A tryptophan on one strand of the target, a UspA domain-containing protein from Frankiaceae, marks the site considered here. Around it lie nonpolar side chains, glycine-containing loops and a helix bearing several arginines. The starting binder was a helical miniprotein of 65 residues.

Target sequence: MDDRVRILVGVDGSSSSETALRWALREAALWAATASPSGTDHREKSIVTVLLAWTADHMPSGGPHTARVFDHDGLVRMGTQTLERSVRRVGASVPGVELRQLIVHDEPVAALVRAARDADVIVVGERGLGPLRRDTAGSISQGLADHAPVPVVITRPPAMEGTGGNMNAGCLTCDRRPVVVGVDSSDSSLCALRWAARAAAVRRVPLRVVHAWGCDEPVGGDAHATSGGARTRRAREIIDYAVTFGLDDDIDVTLEPIVSSEPAIRALLRASRDAQLLVLGSRGLSGMARLTYGSVSHQCLLFGTSDLAVVRTLHRLPS

Starting binder sequence: MSFYFQVMLKFLTETLVQKLGEEEVRETIKEFKEYAKENGLLEEEEEEEFDEVFEEFLEEFMEAR

A model of the two together, with the target as the first chain:
Amino acid sequence: MDDRVRILVGVDGSSSSETALRWALREAALWAATASPSGTDHREKSIVTVLLAWTADHMPSGGPHTARVFDHDGLVRMGTQTLERSVRRVGASVPGVELRQLIVHDEPVAALVRAARDADVIVVGERGLGPLRRDTAGSISQGLADHAPVPVVITRPPAMEGTGGNMNAGCLTCDRRPVVVGVDSSDSSLCALRWAARAAAVRRVPLRVVHAWGCDEPVGGDAHATSGGARTRRAREIIDYAVTFGLDDDIDVTLEPIVSSEPAIRALLRASRDAQLLVLGSRGLSGMARLTYGSVSHQCLLFGTSDLAVVRTLHRLPS
Amino acid sequence: MSFYFQVMLKFLTETLVQKLGEEEVRETIKEFKEYAKENGLLEEEEEEEFDEVFEEFLEEFMEAR
């Protein structure tokens, strides 16, 4: 019965990272509203921790004297001012939510992974946390997906201008789009399902549960008869198993099962086109062996338009 | 505006102030701002912050003693 949420946000002052901060504040506000209906005591505040990480390794190549120009205290002051501007610009006064700020002298992935020990989720923007990572989209996300002890949410820019003009932390009625989760028989997909169901429940929106069985078939021409019926039944059994063993009986969410004969990537992109959040396990939805996290998750990061959550298998038993 | 972009702007401003008068510095930074916009280093919604941060750095370095 944990009504409190602890969210860690990576911020570097960019508009991309401020999108992540807005997402985190909305999420914390959703949980605060659920925990404290009608203006009760704020003793169970949700926490948003805003973290800016910096290193001297990415300073301009100004020769041997660059460190003398930018001393440690000056860089900390600049980082603090950068965080304060972002917080002020986003408007971070949210009832029931405590905001914390951290400046850390370290690489962004390492800093976020270490701070995540005290968090339930990490949130970052789709662009990197520094100028050198912009052209290598997903490098911070990949590092976090590989090493973070908690789910990682990657936010995207708003698709339409109409979403930004009236944004405050209390926009509780705005987004009725579903949450989508991809499942198979893997442990990480069960963890993803559980996390996605809680996200859908707190939003009071449907949860689309997608299983796709399409792949390259060695023989195609003689498979027109009733072969799809058996595969459809098996796919439905996979969803039924995931729901039975992944979800608590008391979760209040409307489930919409989706079975697809398409490859997983195509099915997930189609099902999430109008979703507010796509949730995937870090492994298990594809057999591609060259990626540290599953190739389906990586392809959805590259080609999807919804916010993306990547969930790893948790070894800790929830109470 | 990203932290590392601000570091680069501070370094550039300090260097220019050592070599040029204030009006020339402002003109050069205006050109840099347009370059940054054209190359995706500065977003349109960040332009006001750019101006504010630059004025802070310029004031700091013009007081150099």

All structures and outcomes here came from computational prediction, not measurement, and real binding may differ.

At the start, the binder's first helix set Phe3 against target Trp54, with Val7, Lys10 and Phe11 along the neighbouring nonpolar surface. Glutamates later in the binder faced target Ser15, Arg85, Arg89 and Arg127. Each variant was made from the incumbent, the best design up to that point, and compared with it.

## Variant 1: positions 4 and 49

The binder with Tyr4→Val and Glu49→Gln was a weaker predicted hit than the incumbent. Tyr4 had hydrogen-bonded to the backbone of target Thr55 and rested against His58, Gly130 and Pro131; the smaller valine reached only Met59. Neutral Gln49 still touched target Arg89 but gave up the salt bridge. Either loss could have mattered.

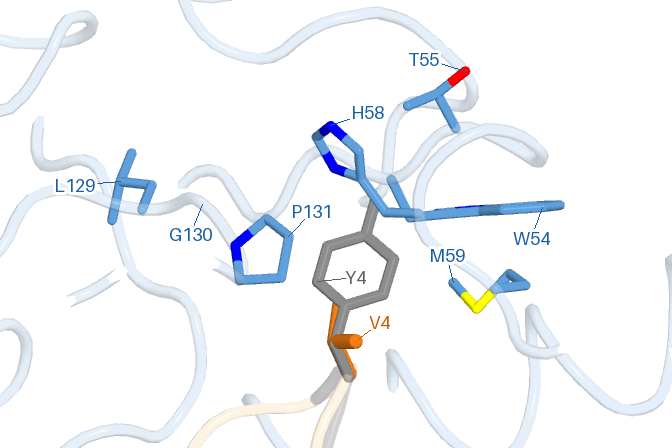
Tyr4→Val near target Thr55, Met59 and Pro131, with the old side chain gray, the new one orange and target residues blue. Only one of the repeated predictions is pictured each time, with dashes for its possible hydrogen bonds; the text counts only contacts that most of the models share.

## Variant 2: positions 1 and 2

With the incumbent as the baseline, Met1→Gln and Ser2→His sharply lowered predicted affinity. Met1 had made a backbone-to-backbone hydrogen bond with target Gly13, while Ser2 grazed Asp12, Gly13 and Ser14. The variant could not be placed reliably, leaving the cause unclear.

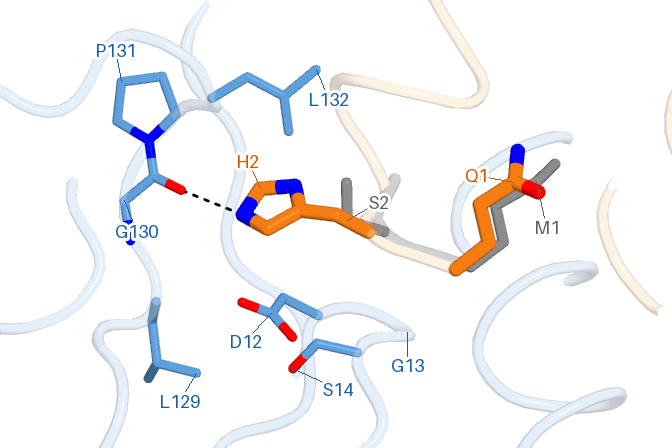
Met1→Gln and Ser2→His beside target Asp12, Gly13 and Ser14.

## Variant 3: positions 3 and 49

The bottom line on Phe3→Gly and Glu49→Asp was much poorer predicted binding. Phe3, in the first helix, had nestled among target Leu52, Trp54, Leu75, Met78 and Gly79. No dependable binding geometry emerged. Aspartate preserves the charge facing target Arg89, whereas glycine removes the ring and destabilizes helices, making it the likelier cause.

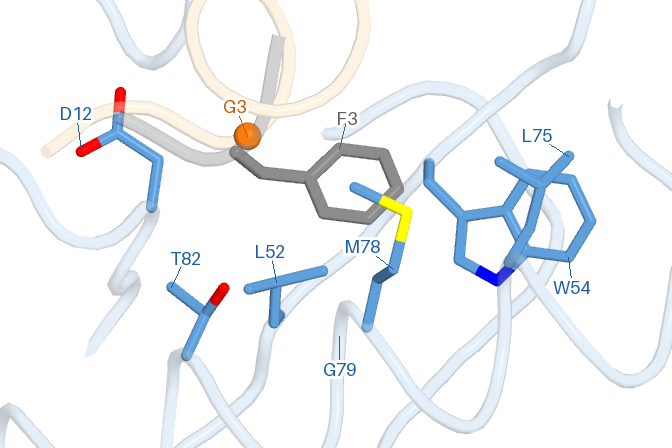
Phe3→Gly, laid onto the incumbent's pose, among target Leu52, Trp54 and Met78.

## Variant 4: positions 2 and 4

Ser2→Glu and Tyr4→Thr on the binder sent predicted binding far below the incumbent's, and the model could not settle on a complex. Glutamate may have been repelled by nearby target Asp12, while threonine lacked the ring that had reached Gly130 and Pro131.

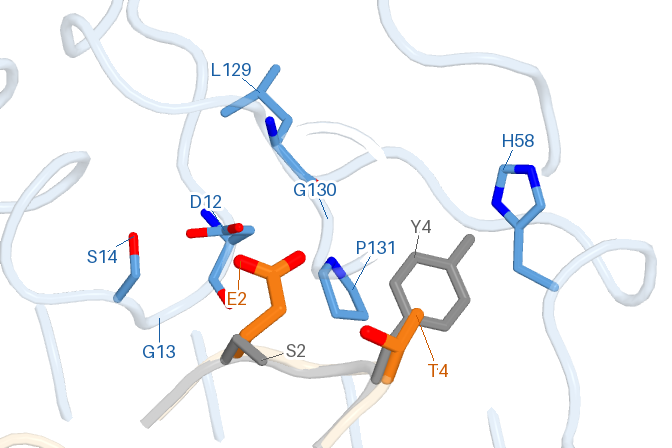
Ser2→Glu and Tyr4→Thr, laid onto the incumbent's pose, near target Asp12, Gly130 and Pro131.

## Variant 5: positions 4 and 41

The binder with Tyr4→Thr and Leu41→Glu was predicted to be a comparable hit, so the incumbent stayed. Thr4 traded the tyrosine's contacts for target Met59. In a binder loop, Leu41 had only brushed target Arg134, and Glu41 found no lasting partner. Since threonine was tolerated here, Glu2 became the main suspect in variant 4.

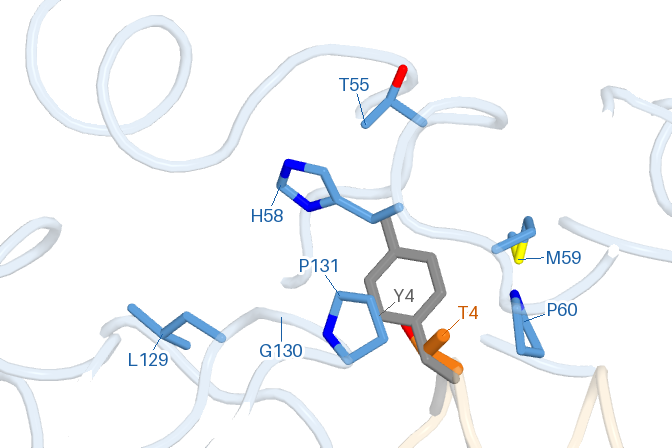
Tyr4→Thr near target Thr55, Met59 and Pro131.

## Variant 6: positions 41 and 49

Relative to the incumbent, Leu41→Tyr and Glu49→Lys lowered predicted affinity. Tyr41 just skimmed target Arg133. Lys49, in the third helix, formed a salt bridge with target Glu18 but brought positive charge close to Arg89, the glutamate's former partner. That repulsion plausibly outweighed the new pairing.

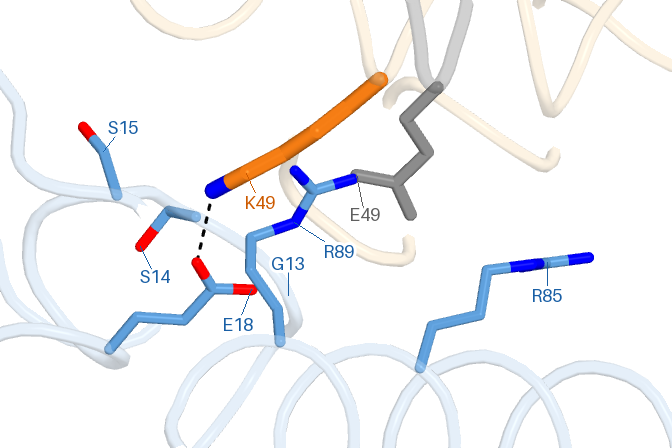
Glu49→Lys near target Glu18, Arg85 and Arg89.

## Variant 7: positions 2 and 49

For Ser2→Asn and Glu49→Asp, the bottom line was improved predicted binding, and both mutations were carried forward in a new incumbent. Where serine had made only glancing contact, Asn2 hydrogen-bonded to target Asp12 and leaned on Arg133. The shorter Asp49 formed salt bridges with Arg85 as well as Arg89, and binder Glu52 gained one with Arg88.

A neutral hydrogen-bond donor suits an aspartate, as a carboxylate suits arginines, so either mutation could have helped. The tolerance of Asp49 also pointed back to Gly3 in variant 3.

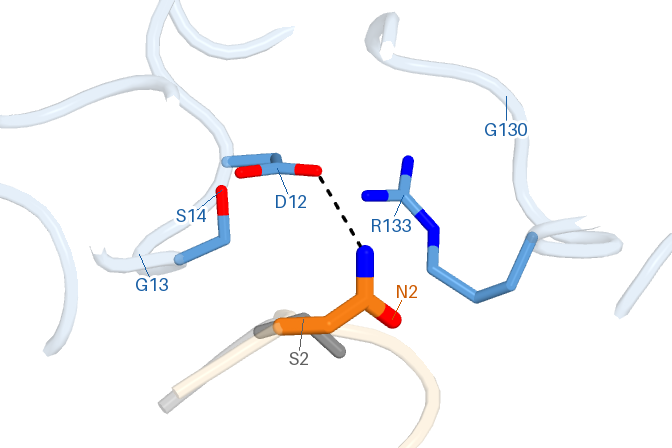
Ser2→Asn beside target Asp12, Gly13 and Arg133.

## Variant 8: positions 14 and 41

Glu14→Met and Leu41→Trp on the binder moved predicted binding up, and this variant became the incumbent. Glu14, in the first helix, had by then paired with target Arg68; methionine instead spread across His65, Thr66, Val69 and Phe70. Leu41 had no consistent contact, but tryptophan reached target Leu132 and Arg133. Both mutations probably buried more nonpolar surface, though their contributions were not separated.

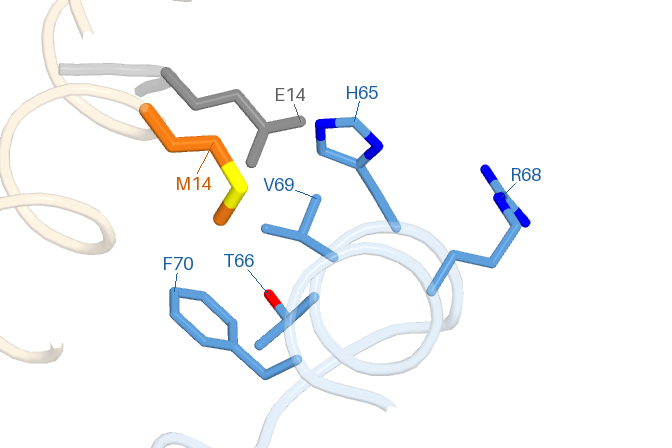
Glu14→Met among target His65, Thr66, Arg68, Val69 and Phe70.

## Variant 9: positions 43 and 52

The binder with Glu43→Asn and Glu52→Ile was a comparable predicted hit and was not kept. Loop residue 43 exchanged its salt bridge with target Arg127 for a hydrogen bond to Ser15. Ile52 lost the pairing with target Arg88 and found nothing else. Both salt bridges appeared dispensable, perhaps because water competes well for charges at an interface's edge.

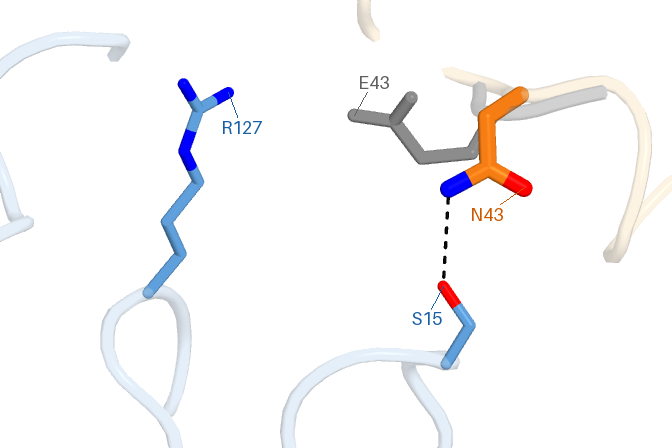
Glu43→Asn near target Ser15 and Arg127.

## Variant 10: positions 10 and 43

Against the incumbent baseline, Lys10→Tyr and Glu43→Met reduced predicted affinity. Lysine's long chain had lain across target Val69, Phe70 and Met78; tyrosine no longer reached Val69, and binder Val7 and Phe11 lost touch with Pro60. Met43 merely grazed target Ser15 and Arg127. As that salt bridge had seemed expendable, the rigid ring may have unsettled the first helix.

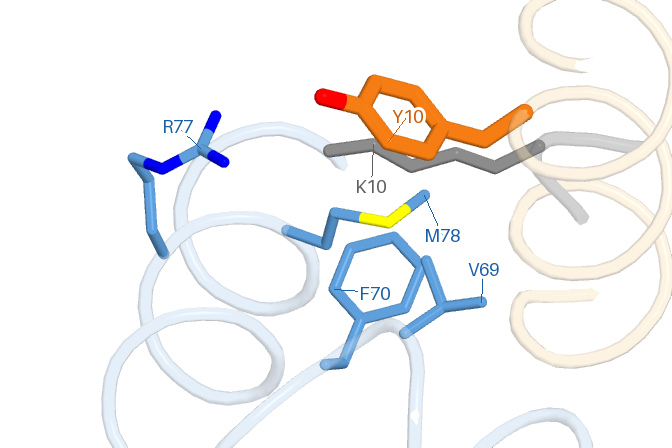
Lys10→Tyr against target Val69, Phe70 and Met78.

## Variant 11: positions 49 and 61

The verdict on Asp49→Tyr and Phe61→Trp was much poorer predicted binding. Tyr49 rested against target Arg85 and Arg89 without their salt bridges. Trp61, further along the third helix, lost phenylalanine's contact with target Val69, and binder Met14 slipped off His65, Thr66 and Phe70. Every variant lacking an acid at 49 had fallen behind, suggesting that the charge mattered, although each carried another mutation.

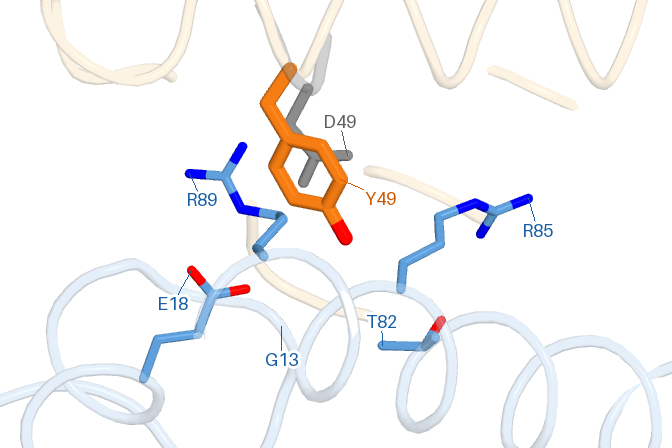
Asp49→Tyr near target Arg85 and Arg89.

## Variant 12: positions 11 and 43

Phe11→Tyr and Glu43→Arg on the binder left predicted binding about flat, and the incumbent remained. Tyr11 kept the ring's contacts with target Pro60, Thr66 and Phe70, so the hydroxyl apparently fitted. Arg43 replaced the salt bridge to target Arg127 with a like-charge encounter, further evidence that this pairing contributed little.

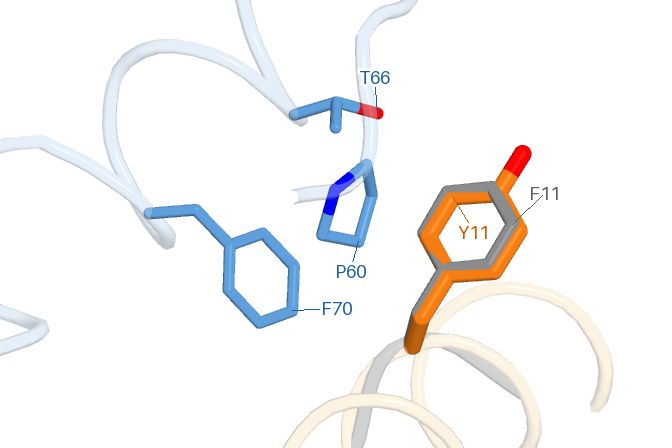
Phe11→Tyr against target Pro60, Thr66 and Phe70.

## Variant 13: positions 14 and 43

The binder with Met14→Tyr and Glu43→Asp was a weaker predicted hit. Tyr14 retained target His65 and Val69 but lost Thr66 and Phe70, while binder Phe11 came away from Pro60 and Thr66. Asp43 left target Arg127 for a hydrogen bond to Ser15 and a salt bridge with Arg133. Given the tolerance at 43, the likelier explanation was that flexible methionine fitted this patch better than a flat ring.

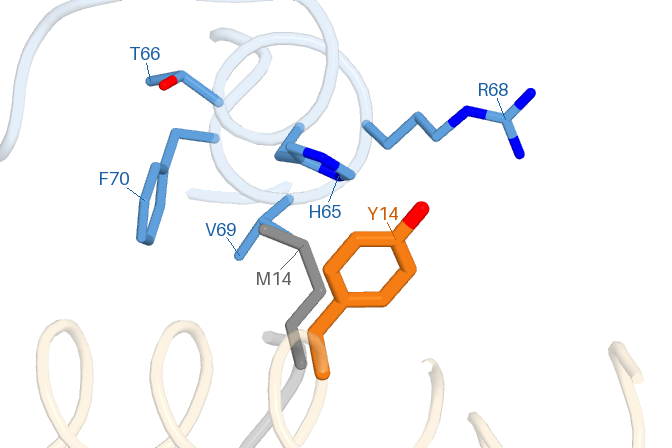
Met14→Tyr among target His65, Thr66, Val69 and Phe70.

## Variant 14: positions 1 and 6

Compared with the incumbent, Met1→Asn and Gln6→Leu greatly lowered predicted affinity, and no trustworthy complex was obtained. Gln6, in the first helix, had hydrogen-bonded to target Thr82 and Arg85, which a leucine side chain cannot do. Met1 had bonded to target Gly13 through its backbone, so that contact did not explain any side-chain preference.

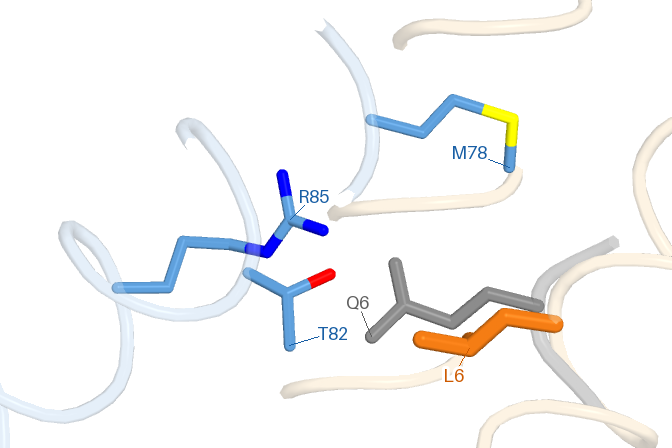
Gln6→Leu, laid onto the incumbent's pose, near target Met78, Thr82 and Arg85.

## Variant 15: positions 7 and 8

For Val7→Glu and Met8→Thr, the result was far poorer predicted binding, with the binder's placement left uncertain. Val7 had sat among target Met59, Pro60, Phe70 and Met78, whereas Met8 had no regular partner. Burying a carboxylate in such nonpolar surroundings is costly, so Glu7 was the more probable cause.

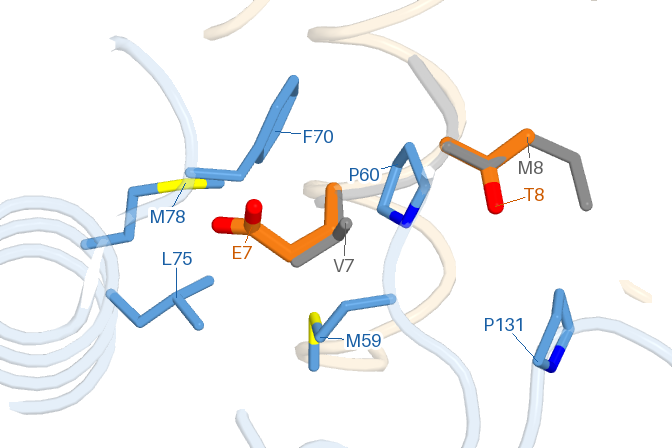
Val7→Glu and Met8→Thr, laid onto the incumbent's pose, near target Met59, Pro60, Phe70 and Met78.

## Variant 16: positions 1 and 46

Met1→Val and Glu46→Leu on the binder drove predicted binding well down. Val1 preserved the backbone bond to target Gly13. Leu46, in the third helix, touched target Ser14, Ser15 and Arg89 but lost glutamate's hydrogen bonds to Ser15, and the binder shifted position. Those bonds may have held it in register, though every variant replacing Met1 had also fared badly.

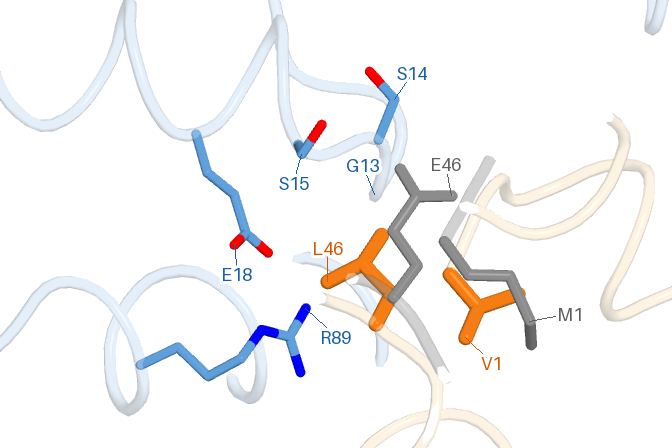
Met1→Val and Glu46→Leu near target Gly13, Ser15 and Arg89.

## The design and its site

The best design was variant 8, carrying Ser2→Asn, Glu14→Met, Leu41→Trp and Glu49→Asp. Its interface was modelled with confidence, and its predicted binding was far better than the starting binder's.

Final binder sequence: MNFYFQVMLKFLTMTLVQKLGEEEVRETIKEFKEYAKENGWLEEEEEEDFDEVFEEFLEEFMEAR

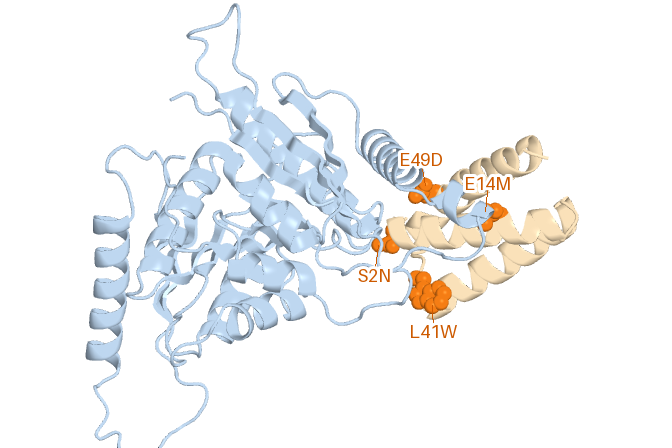
The whole final complex, with the target pale blue, the binder pale orange and side chains differing from the start as orange spheres.

Because mutations came in pairs, preferences at single positions remained inferences. The predictions favored a first helix with a nonpolar face: phenylalanine at 3 against target Trp54, valine at 7, a long flexible chain at 10, an aromatic ring at 11 and methionine at 14, those after Phe3 all meeting target Phe70. Tryptophan at 41 added contact with target Leu132 and Arg133.

Around this core, they favored Asn2 for target Asp12, Gln6 for Thr82 and Arg85, Glu46 for Ser15, and an acid at 49, aspartate in the best design, for Arg85 and Arg89. Binder positions 43 and 52, and to a lesser degree 4, allowed some freedom. The predictions argued against replacing Met1, removing the ring at 3, placing an acid at 2 or 7, using tyrosine at 10 or 14, and giving up the hydrogen bonds at 6 and 46 or the negative charge at 49.